Interviewer: The target is a THUMP domain-containing protein from candidate division MSBL1, possibly just one domain of it: MIGMAKLIVTSRGLEAAPQTLRVIKDAFPDAEVGRTGFRGVITMDAEGYALKLAEHVYQECFVDIGRAVAIFSEVESTREEVEEAAVRIGEENIERGESFCFRLYKRGSHQFEKDTPELEEKIGGAIWEVLEGKHGEEPEVDLETPSVTIDAEVLGSKTAVGVLRREWEVDVA

The starting design is a 68-residue minibinder: NSDDAIYRAMRRIIRRLAKMLRRAKARGDPGSPVLVELLKAIINYLLRIYYAFRAYVEARREEEEAEQ

In silico complex, binder last:
Amino acid sequence: MIGMAKLIVTSRGLEAAPQTLRVIKDAFPDAEVGRTGFRGVITMDAEGYALKLAEHVYQECFVDIGRAVAIFSEVESTREEVEEAAVRIGEENIERGESFCFRLYKRGSHQFEKDTPELEEKIGGAIWEVLEGKHGEEPEVDLETPSVTIDAEVLGSKTAVGVLRREWEVDVA
Amino acid sequence: NSDDAIYRAMRRIIRRLAKMLRRAKARGDPGSPVLVELLKAIINYLLRIYYAFRAYVEARREEEEAEQ
Repeated sequence: MIGMAKLIVTSRGLEAAPQTLRVIKDAFPDAEVGRTGFRGVITMDAEGYALKLAEHVYQECFVDIGRAVAIFSEVESTREEVEEAAVRIGEENIERGESFCFRLYKRGSHQFEKDTPELEEKIGGAIWEVLEGKHGEEPEVDLETPSVTIDAEVLGSKTAVGVLRREWEVDVA
Repeated sequence: NSDDAIYRAMRRIIRRLAKMLRRAKARGDPGSPVLVELLKAIINYLLRIYYAFRAYVEARREEEEAEQ
């Protein structure tokens, strides 16, 4: 399973954006780190498995990051394209008994509906239906502390869709 | 510069404490809950100082640039 992993990494607050890029480059010198044109949002490409890389980013850089998302698809910023990707990624990454939610973070010029919570609910419902069919039982949705988040990062006309796992976070609460 | 060195040192300390916290949670020994809570408290305190210091330094730099 050695290939190229892709992440979207967000900073902890916009004032930290330059520090976040520097911290990532220092901790992962072999990674290709790029800007997205959106403040506080960077790309990271490196050899390895995306889920493991994201976990390592949290371990090494949690002080200066908000999210480190293991990206599995980049699609057009449309409801249909994002929903299809989120459902596929959810089916592949949410195991029986794990709670989940879907989150979408809007940036730039796109055609999504204005009501983000409604859009999140509809796409989350599509994931729920596929999981119910696959696992033969009602999946658990948890909007506050899900085990797995299917995360859509809208970057203008393109959206990156991936996975966050709660177990990666440094829980200091 | 010296501000960068402070940031790096604080991040290093916080990262080491976070690794200790992870290990303490994984062990599950009878004394681990106390150690876990202590480490959480220390990490949270250090994080507040880190973010406050960073905000102060950035504000000072912006003032200096605006006066140029």

How does it sit on the target?

Designer: It uses two helices. Binder Ile14, Ala18, Leu47 and Tyr50 cover a target loop bearing Phe62 and Val63, while binder Arg11 and Arg54 form salt bridges with the adjoining Asp64. Binder Lys25, Lys40, Ile43 and Asn44 meet the target's tail, Asp171 to Ala173. All structures and binding outcomes here are a model's predictions, not laboratory measurements.

Interviewer: Each candidate alters the parent sequence, meaning the best binder so far. What does arginine 15 to isoleucine, in the first helix, do?

Designer: It is predicted to strengthen binding. Arginine rests against target Glu60, whereas isoleucine touches both Glu60 and Phe62, and binder Lys19 gains a salt bridge to Glu60. A compact hydrophobic side chain probably suits the aromatic ring better. Ile15 joins the parent sequence.

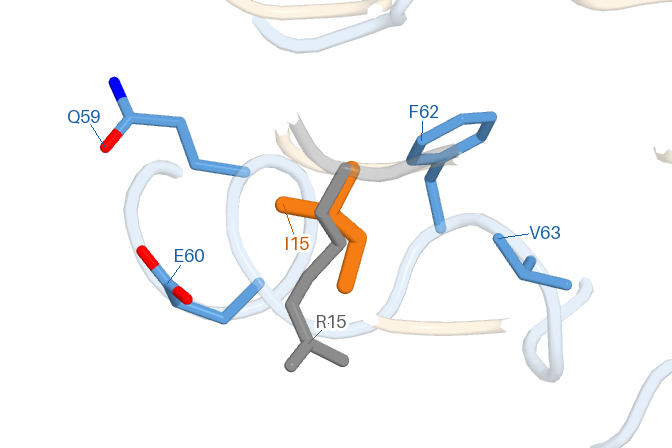
Arginine 15 to isoleucine near target Glu60 and Phe62, with the old side chain gray, the new one orange and target residues blue. The close-ups each come from a single predicted structure, whose polar contacts are dashed; some don't hold up in repeat predictions, and the text doesn't count them.

Interviewer: And arginine 11 to lysine, a turn earlier?

Designer: That candidate is predicted to bind worse. Lysine keeps the salt bridge to target Asp64 but leaves Val23 for Val63 and Asp64. Binder Tyr7, Tyr50 and Tyr51 each lose some packing, though Leu47 gains target Phe62. Charge alone seems insufficient, so Arg11 stays.

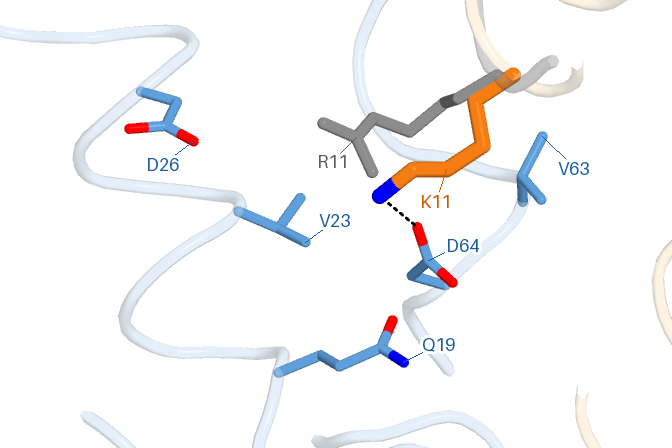
Arginine 11 to lysine, with target Val23, Val63 and Asp64.

Interviewer: What about isoleucine 15 to glutamine?

Designer: By the model, it is less likely to bind. Isoleucine's packing against target Glu60 and Phe62 gives way to glancing contact along Glu60 to Val63. A polar amide is presumably a poorer partner for the ring, and isoleucine remains.

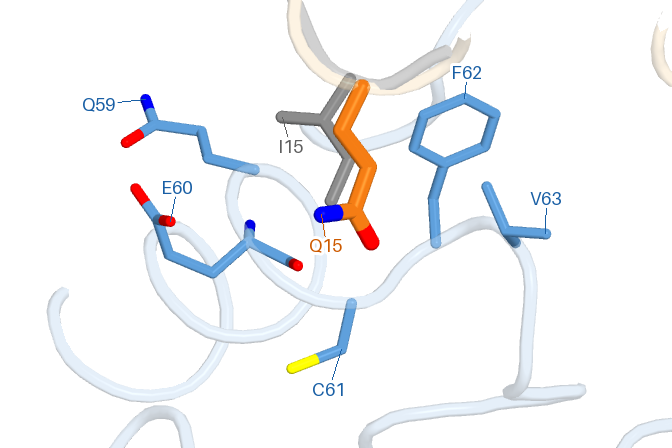
Isoleucine 15 to glutamine, with target Gln59 to Val63.

Interviewer: In the second helix, how does arginine 61 to glutamate fare?

Designer: Predicted binding is essentially unchanged. Binder Arg61 lies near the like charge of target Arg22, and glutamate turns that into a salt bridge. Exposed ion pairs often yield little because water competes for them, which may apply here. The substitution is not kept.

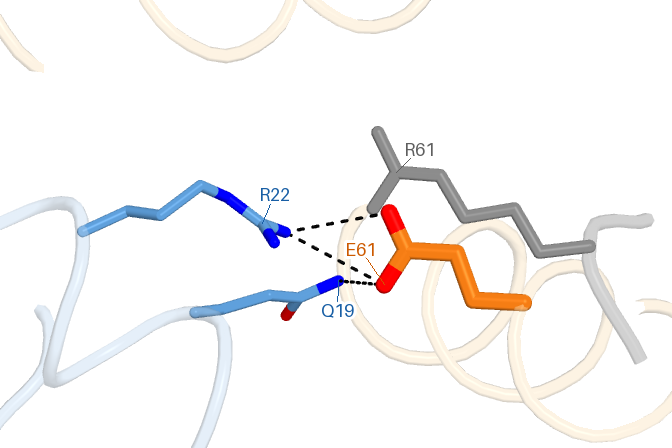
Arginine 61 to glutamate, with target Gln19 and Arg22.

Interviewer: And tyrosine 50 to lysine, in the same helix?

Designer: It is predicted to weaken binding greatly, and the model can no longer place the binder reliably. Tyrosine lies against target Val63 and Asp64 and hydrogen-bonds to the latter. Lysine could in principle pair with Asp64, but probably cannot replace the ring's broad surface. Tyr50 stays.

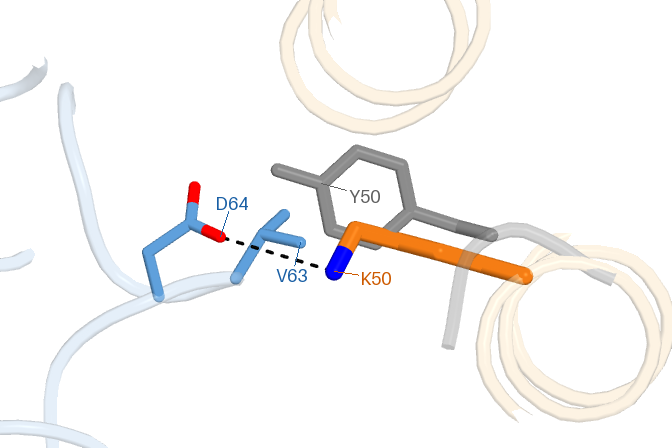
Tyrosine 50 to lysine, with target Val63 and Asp64.

Interviewer: What happens with arginine 61 to leucine?

Designer: The candidate is predicted to bind about as well as the parent sequence, which stands. Leucine removes the like charge near target Arg22 and makes no lasting contact. With positive, negative and neutral side chains faring alike, this position appears to matter little.

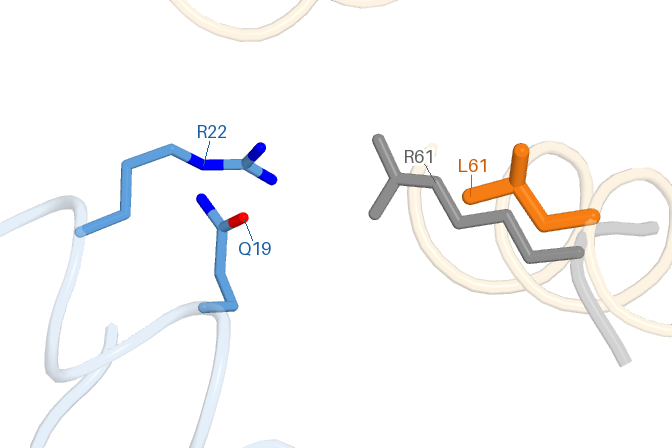
Arginine 61 to leucine, with target Gln19 and Arg22.

Interviewer: How about alanine 18 to glutamine with lysine 40 to isoleucine, one in each helix?

Designer: Together they are predicted to weaken binding, and both are dropped. Gln18 keeps alanine's contact with target Phe62 and adds Val170. Ile40 still touches target Ala173, but loses lysine's hydrogen bond to its backbone and the packing against Val172. Binder Lys25 also loses its backbone bond to target Asp171. A looser hold on the tail could be responsible, though neither substitution is isolated.

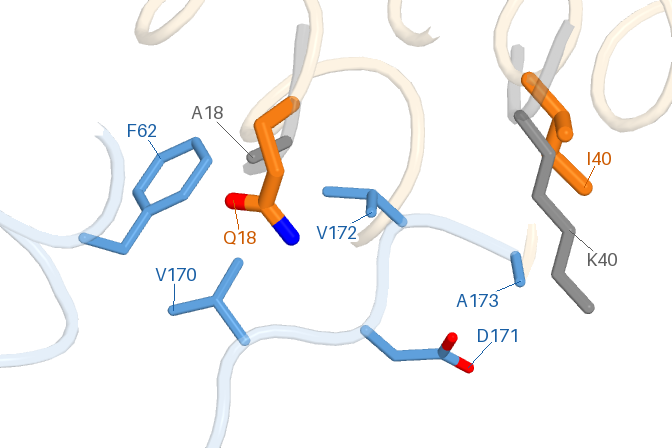
Alanine 18 to glutamine and lysine 40 to isoleucine, with target Phe62 and Val170 to Ala173.

Interviewer: And isoleucine 15 to valine with lysine 25 to isoleucine, both in the first helix?

Designer: The model finds this candidate about equally likely to bind. The shorter valine only grazes target Glu60, Phe62 and their neighbours, and Ile25 gives up lysine's salt bridge and backbone hydrogen bond with target Asp171. Those losses do not explain the level result, but they suggest Lys25 is dispensable. Neither is adopted.

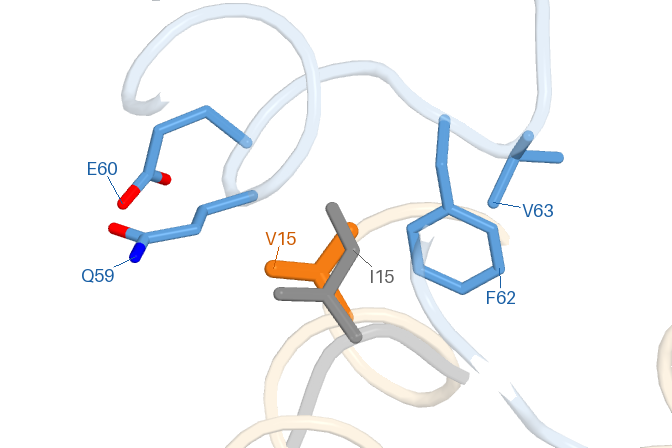
Isoleucine 15 to valine, with target Gln59, Glu60, Phe62 and Val63.

Interviewer: What of isoleucine 14 to asparagine with leucine 21 to valine, also in that helix?

Designer: That candidate is predicted to bind far worse, with no dependable bound arrangement, and is discarded. In the parent sequence, Ile14 covers target Phe62 and Val63, and Leu21 meets target Val172. Making one polar and shortening the other plausibly strips away hydrophobic contact, though their shares are unknown.

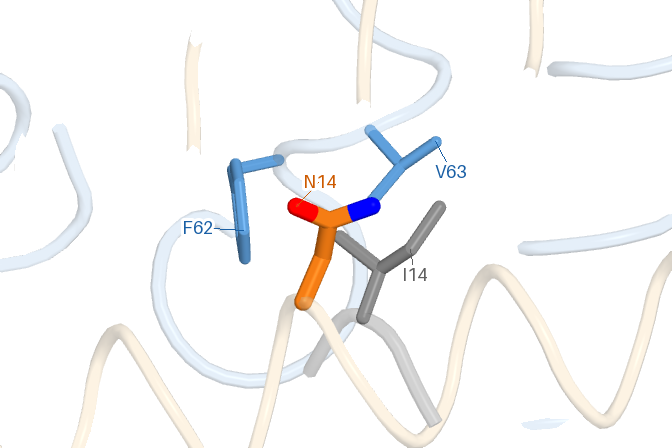
Isoleucine 14 to asparagine, with target Phe62 and Val63.

Interviewer: What does isoleucine 15 to tyrosine do?

Designer: It is predicted to weaken binding. Tyrosine reaches more of the target, spanning Glu60 to Val63 and hydrogen-bonding to the backbone of Cys61 and Val63. However, binder Lys19 loses its salt bridge to target Glu60, Arg11 leaves target Val23, and Tyr50 loses packing against target Asp64. The bulky ring may unsettle the surrounding interface, so Ile15 stays.

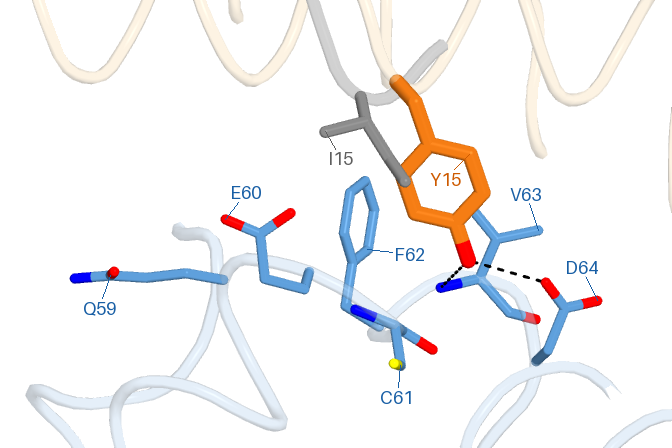
Isoleucine 15 to tyrosine, with target Gln59 to Asp64.

Interviewer: And isoleucine 43 to leucine with asparagine 44 to serine, in the second helix?

Designer: The pair makes binding less likely, by the model, and is left behind. Leu43 touches target Val172 as isoleucine does, but Ser44 loses asparagine's hydrogen bond to that residue's backbone. Binder Leu47 leaves target Val63, Lys25 shifts its backbone bond from target Asp171 to Ala173, and Glu62 gains a salt bridge to target Arg39. Serine may be too short, but leucine could also contribute.

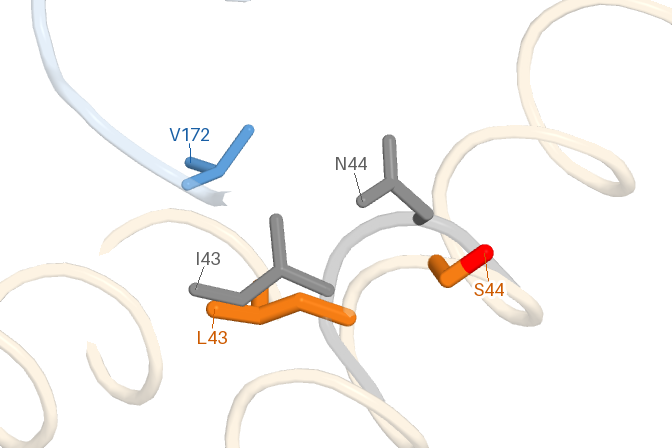
Isoleucine 43 to leucine and asparagine 44 to serine, with target Val172.

Interviewer: How does arginine 22 to phenylalanine with leucine 47 to arginine fare?

Designer: It is predicted to bind worse, so neither carries forward. In the first helix, Phe22 loses arginine's faint touch on target Gln59. In the second, Arg47 replaces leucine's packing against target Val63 with a positive charge near target Arg12. That looks the costlier exchange, although the pair cannot confirm it.

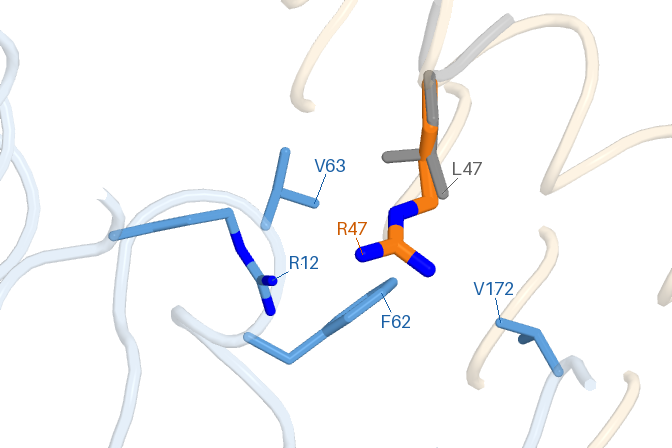
Leucine 47 to arginine, with target Arg12, Phe62 and Val63.

Interviewer: And isoleucine 15 to proline with lysine 25 to methionine?

Designer: Predicted binding weakens, and the parent sequence stands. Pro15 still meets target Glu60 and Phe62 and adds Val63, while Met25 loses lysine's bonds to target Asp171. Since the earlier pair tolerates losing Lys25, I suspect proline, which lacks the backbone hydrogen a helix needs.

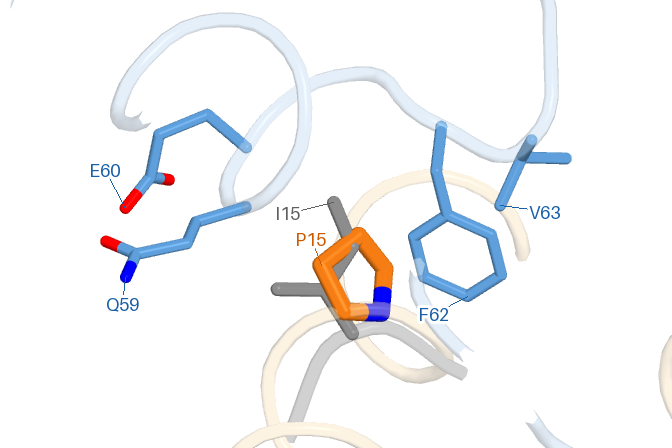
Isoleucine 15 to proline, with target Glu60, Phe62 and Val63.

Interviewer: What about lysine 40 to isoleucine with arginine 54 to tyrosine, both in the second helix?

Designer: The model predicts no real change in binding, and neither is retained. Ile40 loses the backbone bond to target Ala173 and only skims the tail. Tyr54 trades arginine's salt bridge with target Asp64 for packing against Glu15 and Ala16, plus a hydrogen bond to Glu15's backbone. A gain may offset a loss, or both may be minor.

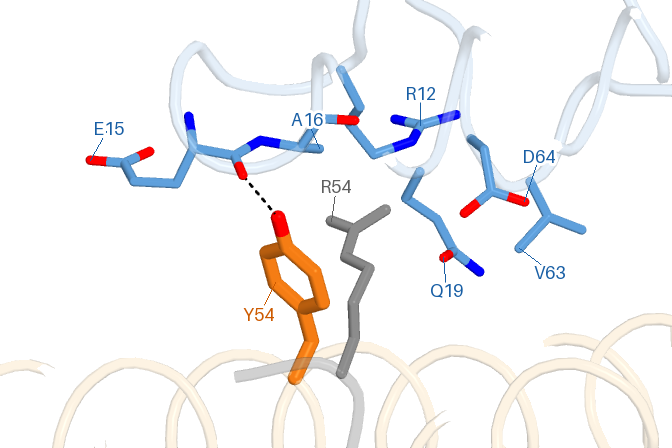
Arginine 54 to tyrosine, with target Glu15, Ala16 and Asp64.

Interviewer: And tyrosine 7 to histidine with leucine 47 to tyrosine?

Designer: This candidate is much less likely to bind, by the model, which finds no convincing placement for it. In the parent sequence, Tyr7 in the first helix rests on target Gln19, and Leu47 on target Val63. A tyrosine at 47 may be too bulky, but histidine's part cannot be excluded. Both are dropped.

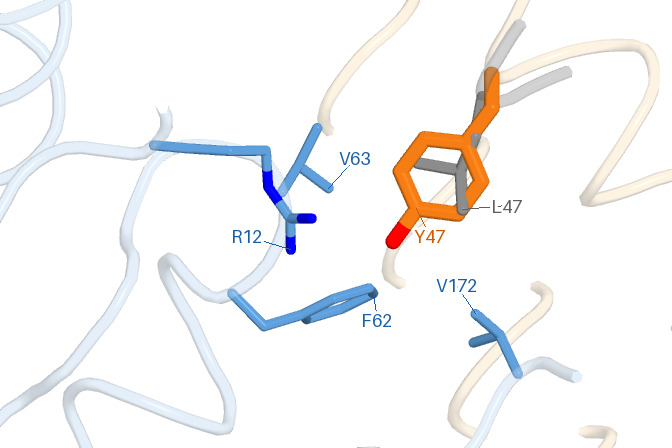
Leucine 47 to tyrosine, with target Arg12, Phe62 and Val63.

Interviewer: What does asparagine 44 to arginine do?

Designer: It is predicted to strengthen binding. Arginine preserves the hydrogen bond to target Val172's backbone and also packs against that residue, so its length probably helps. Elsewhere, binder Arg54 gains a salt bridge to target Glu15 while nearing the like-charged Arg12. Binder Tyr7 leaves target Gln19, and Lys25 loses its salt bridge to target Asp171. Arg44 enters the parent sequence.

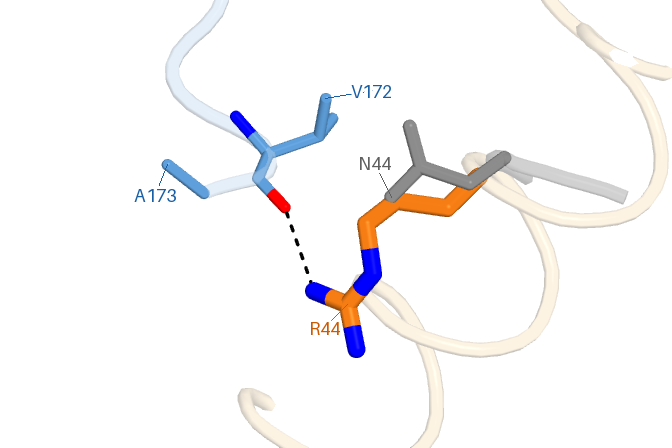
Asparagine 44 to arginine, with target Val172 and Ala173.

Interviewer: How about isoleucine 14 to methionine with arginine 54 to leucine?

Designer: The candidate is predicted to bind better and becomes the parent sequence. Met14 keeps hydrophobic contact with target Phe62 and Val63. Leu54 surrenders arginine's salt bridges to target Glu15 and Asp64, but removes the like charge near Arg12 and packs against Glu15 and Gln19. Binder Ala18 gains target Val170 and Ile43 gains target Phe62, while Tyr51 trades its target Arg12 hydrogen bond and Val63 packing for contact with Glu15. Better nonpolar packing may explain the result, though neither substitution can take sole credit.

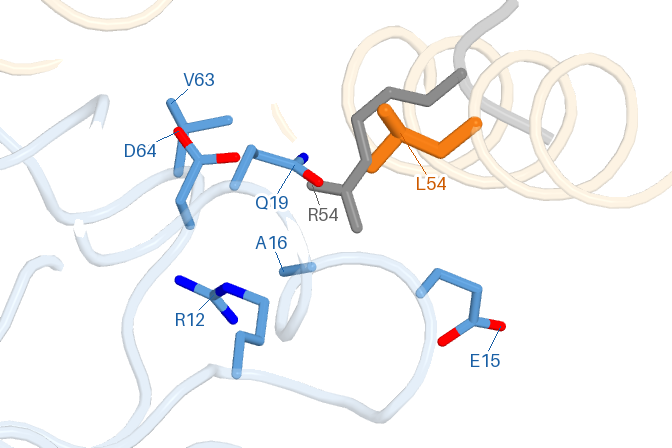
Arginine 54 to leucine, with target Arg12, Glu15, Gln19 and Asp64.

Interviewer: And tyrosine 7 to leucine with glutamate 63 to alanine?

Designer: They are predicted to strengthen binding, and both are kept. Their own contacts do not explain it. Binder Tyr7 has no stable contact by now, Leu7 merely brushes target Gln19, and binder position 63, in the second helix, stays clear of the target. The effect may be indirect: binder Arg22 gains hydrogen bonds to the backbone of target Glu167, Trp168 and Glu169, although binder Tyr51 and Leu54 lose packing around target Glu15.

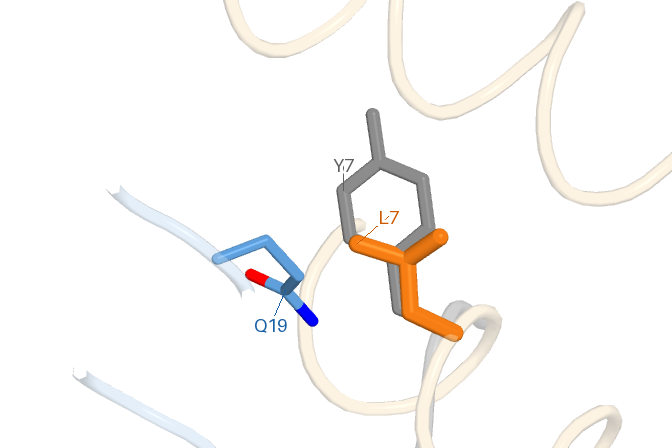
Tyrosine 7 to leucine, with target Gln19.

Interviewer: Which design is best overall?

Designer: That last candidate, with Leu7, Met14, Ile15, Arg44, Leu54 and Ala63. It is predicted to bind far better than the starting design, with a confidently modelled interface: NSDDAILRAMRRIMIRLAKMLRRAKARGDPGSPVLVELLKAIIRYLLRIYYAFLAYVEARREAEEAEQ

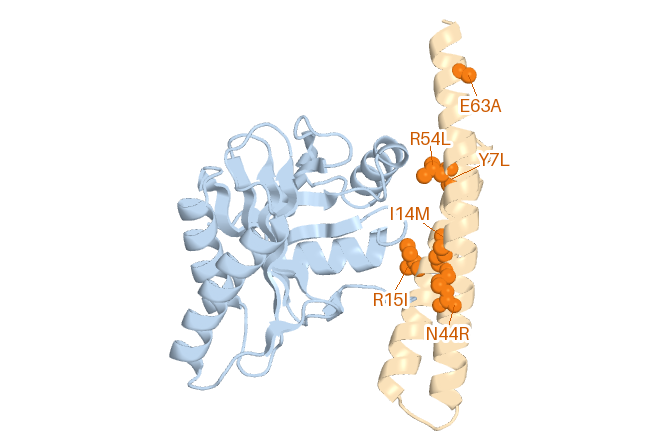
The final complex, with the target pale blue, the binder pale orange and side chains that differ from the start as orange spheres.

Interviewer: So what does this target want from a binder?

Designer: The predictions favor hydrophobic cover for target Phe62 and Val63, supplied by binder Met14, Ile15, Ala18, Ile43 and Leu47, with a compact, branched side chain at 15. At target Asp64 they favor binder Arg11 and Tyr50, which combine packing with polar bonds. Along the target's tail, long basic side chains can bond to the backbone, with the clearest support for binder Arg44. Binder position 54 accommodates leucine against the target helix bearing Ala16 and Gln19.

They argue against lysine at binder positions 11 or 50, and against arginine, glutamine or tyrosine at 15. Less certainly, because the evidence comes from paired substitutions, they disfavor proline at 15, asparagine at 14, serine at 44, and charge or bulk at 47. An extra salt bridge from binder position 61 brings no predicted benefit.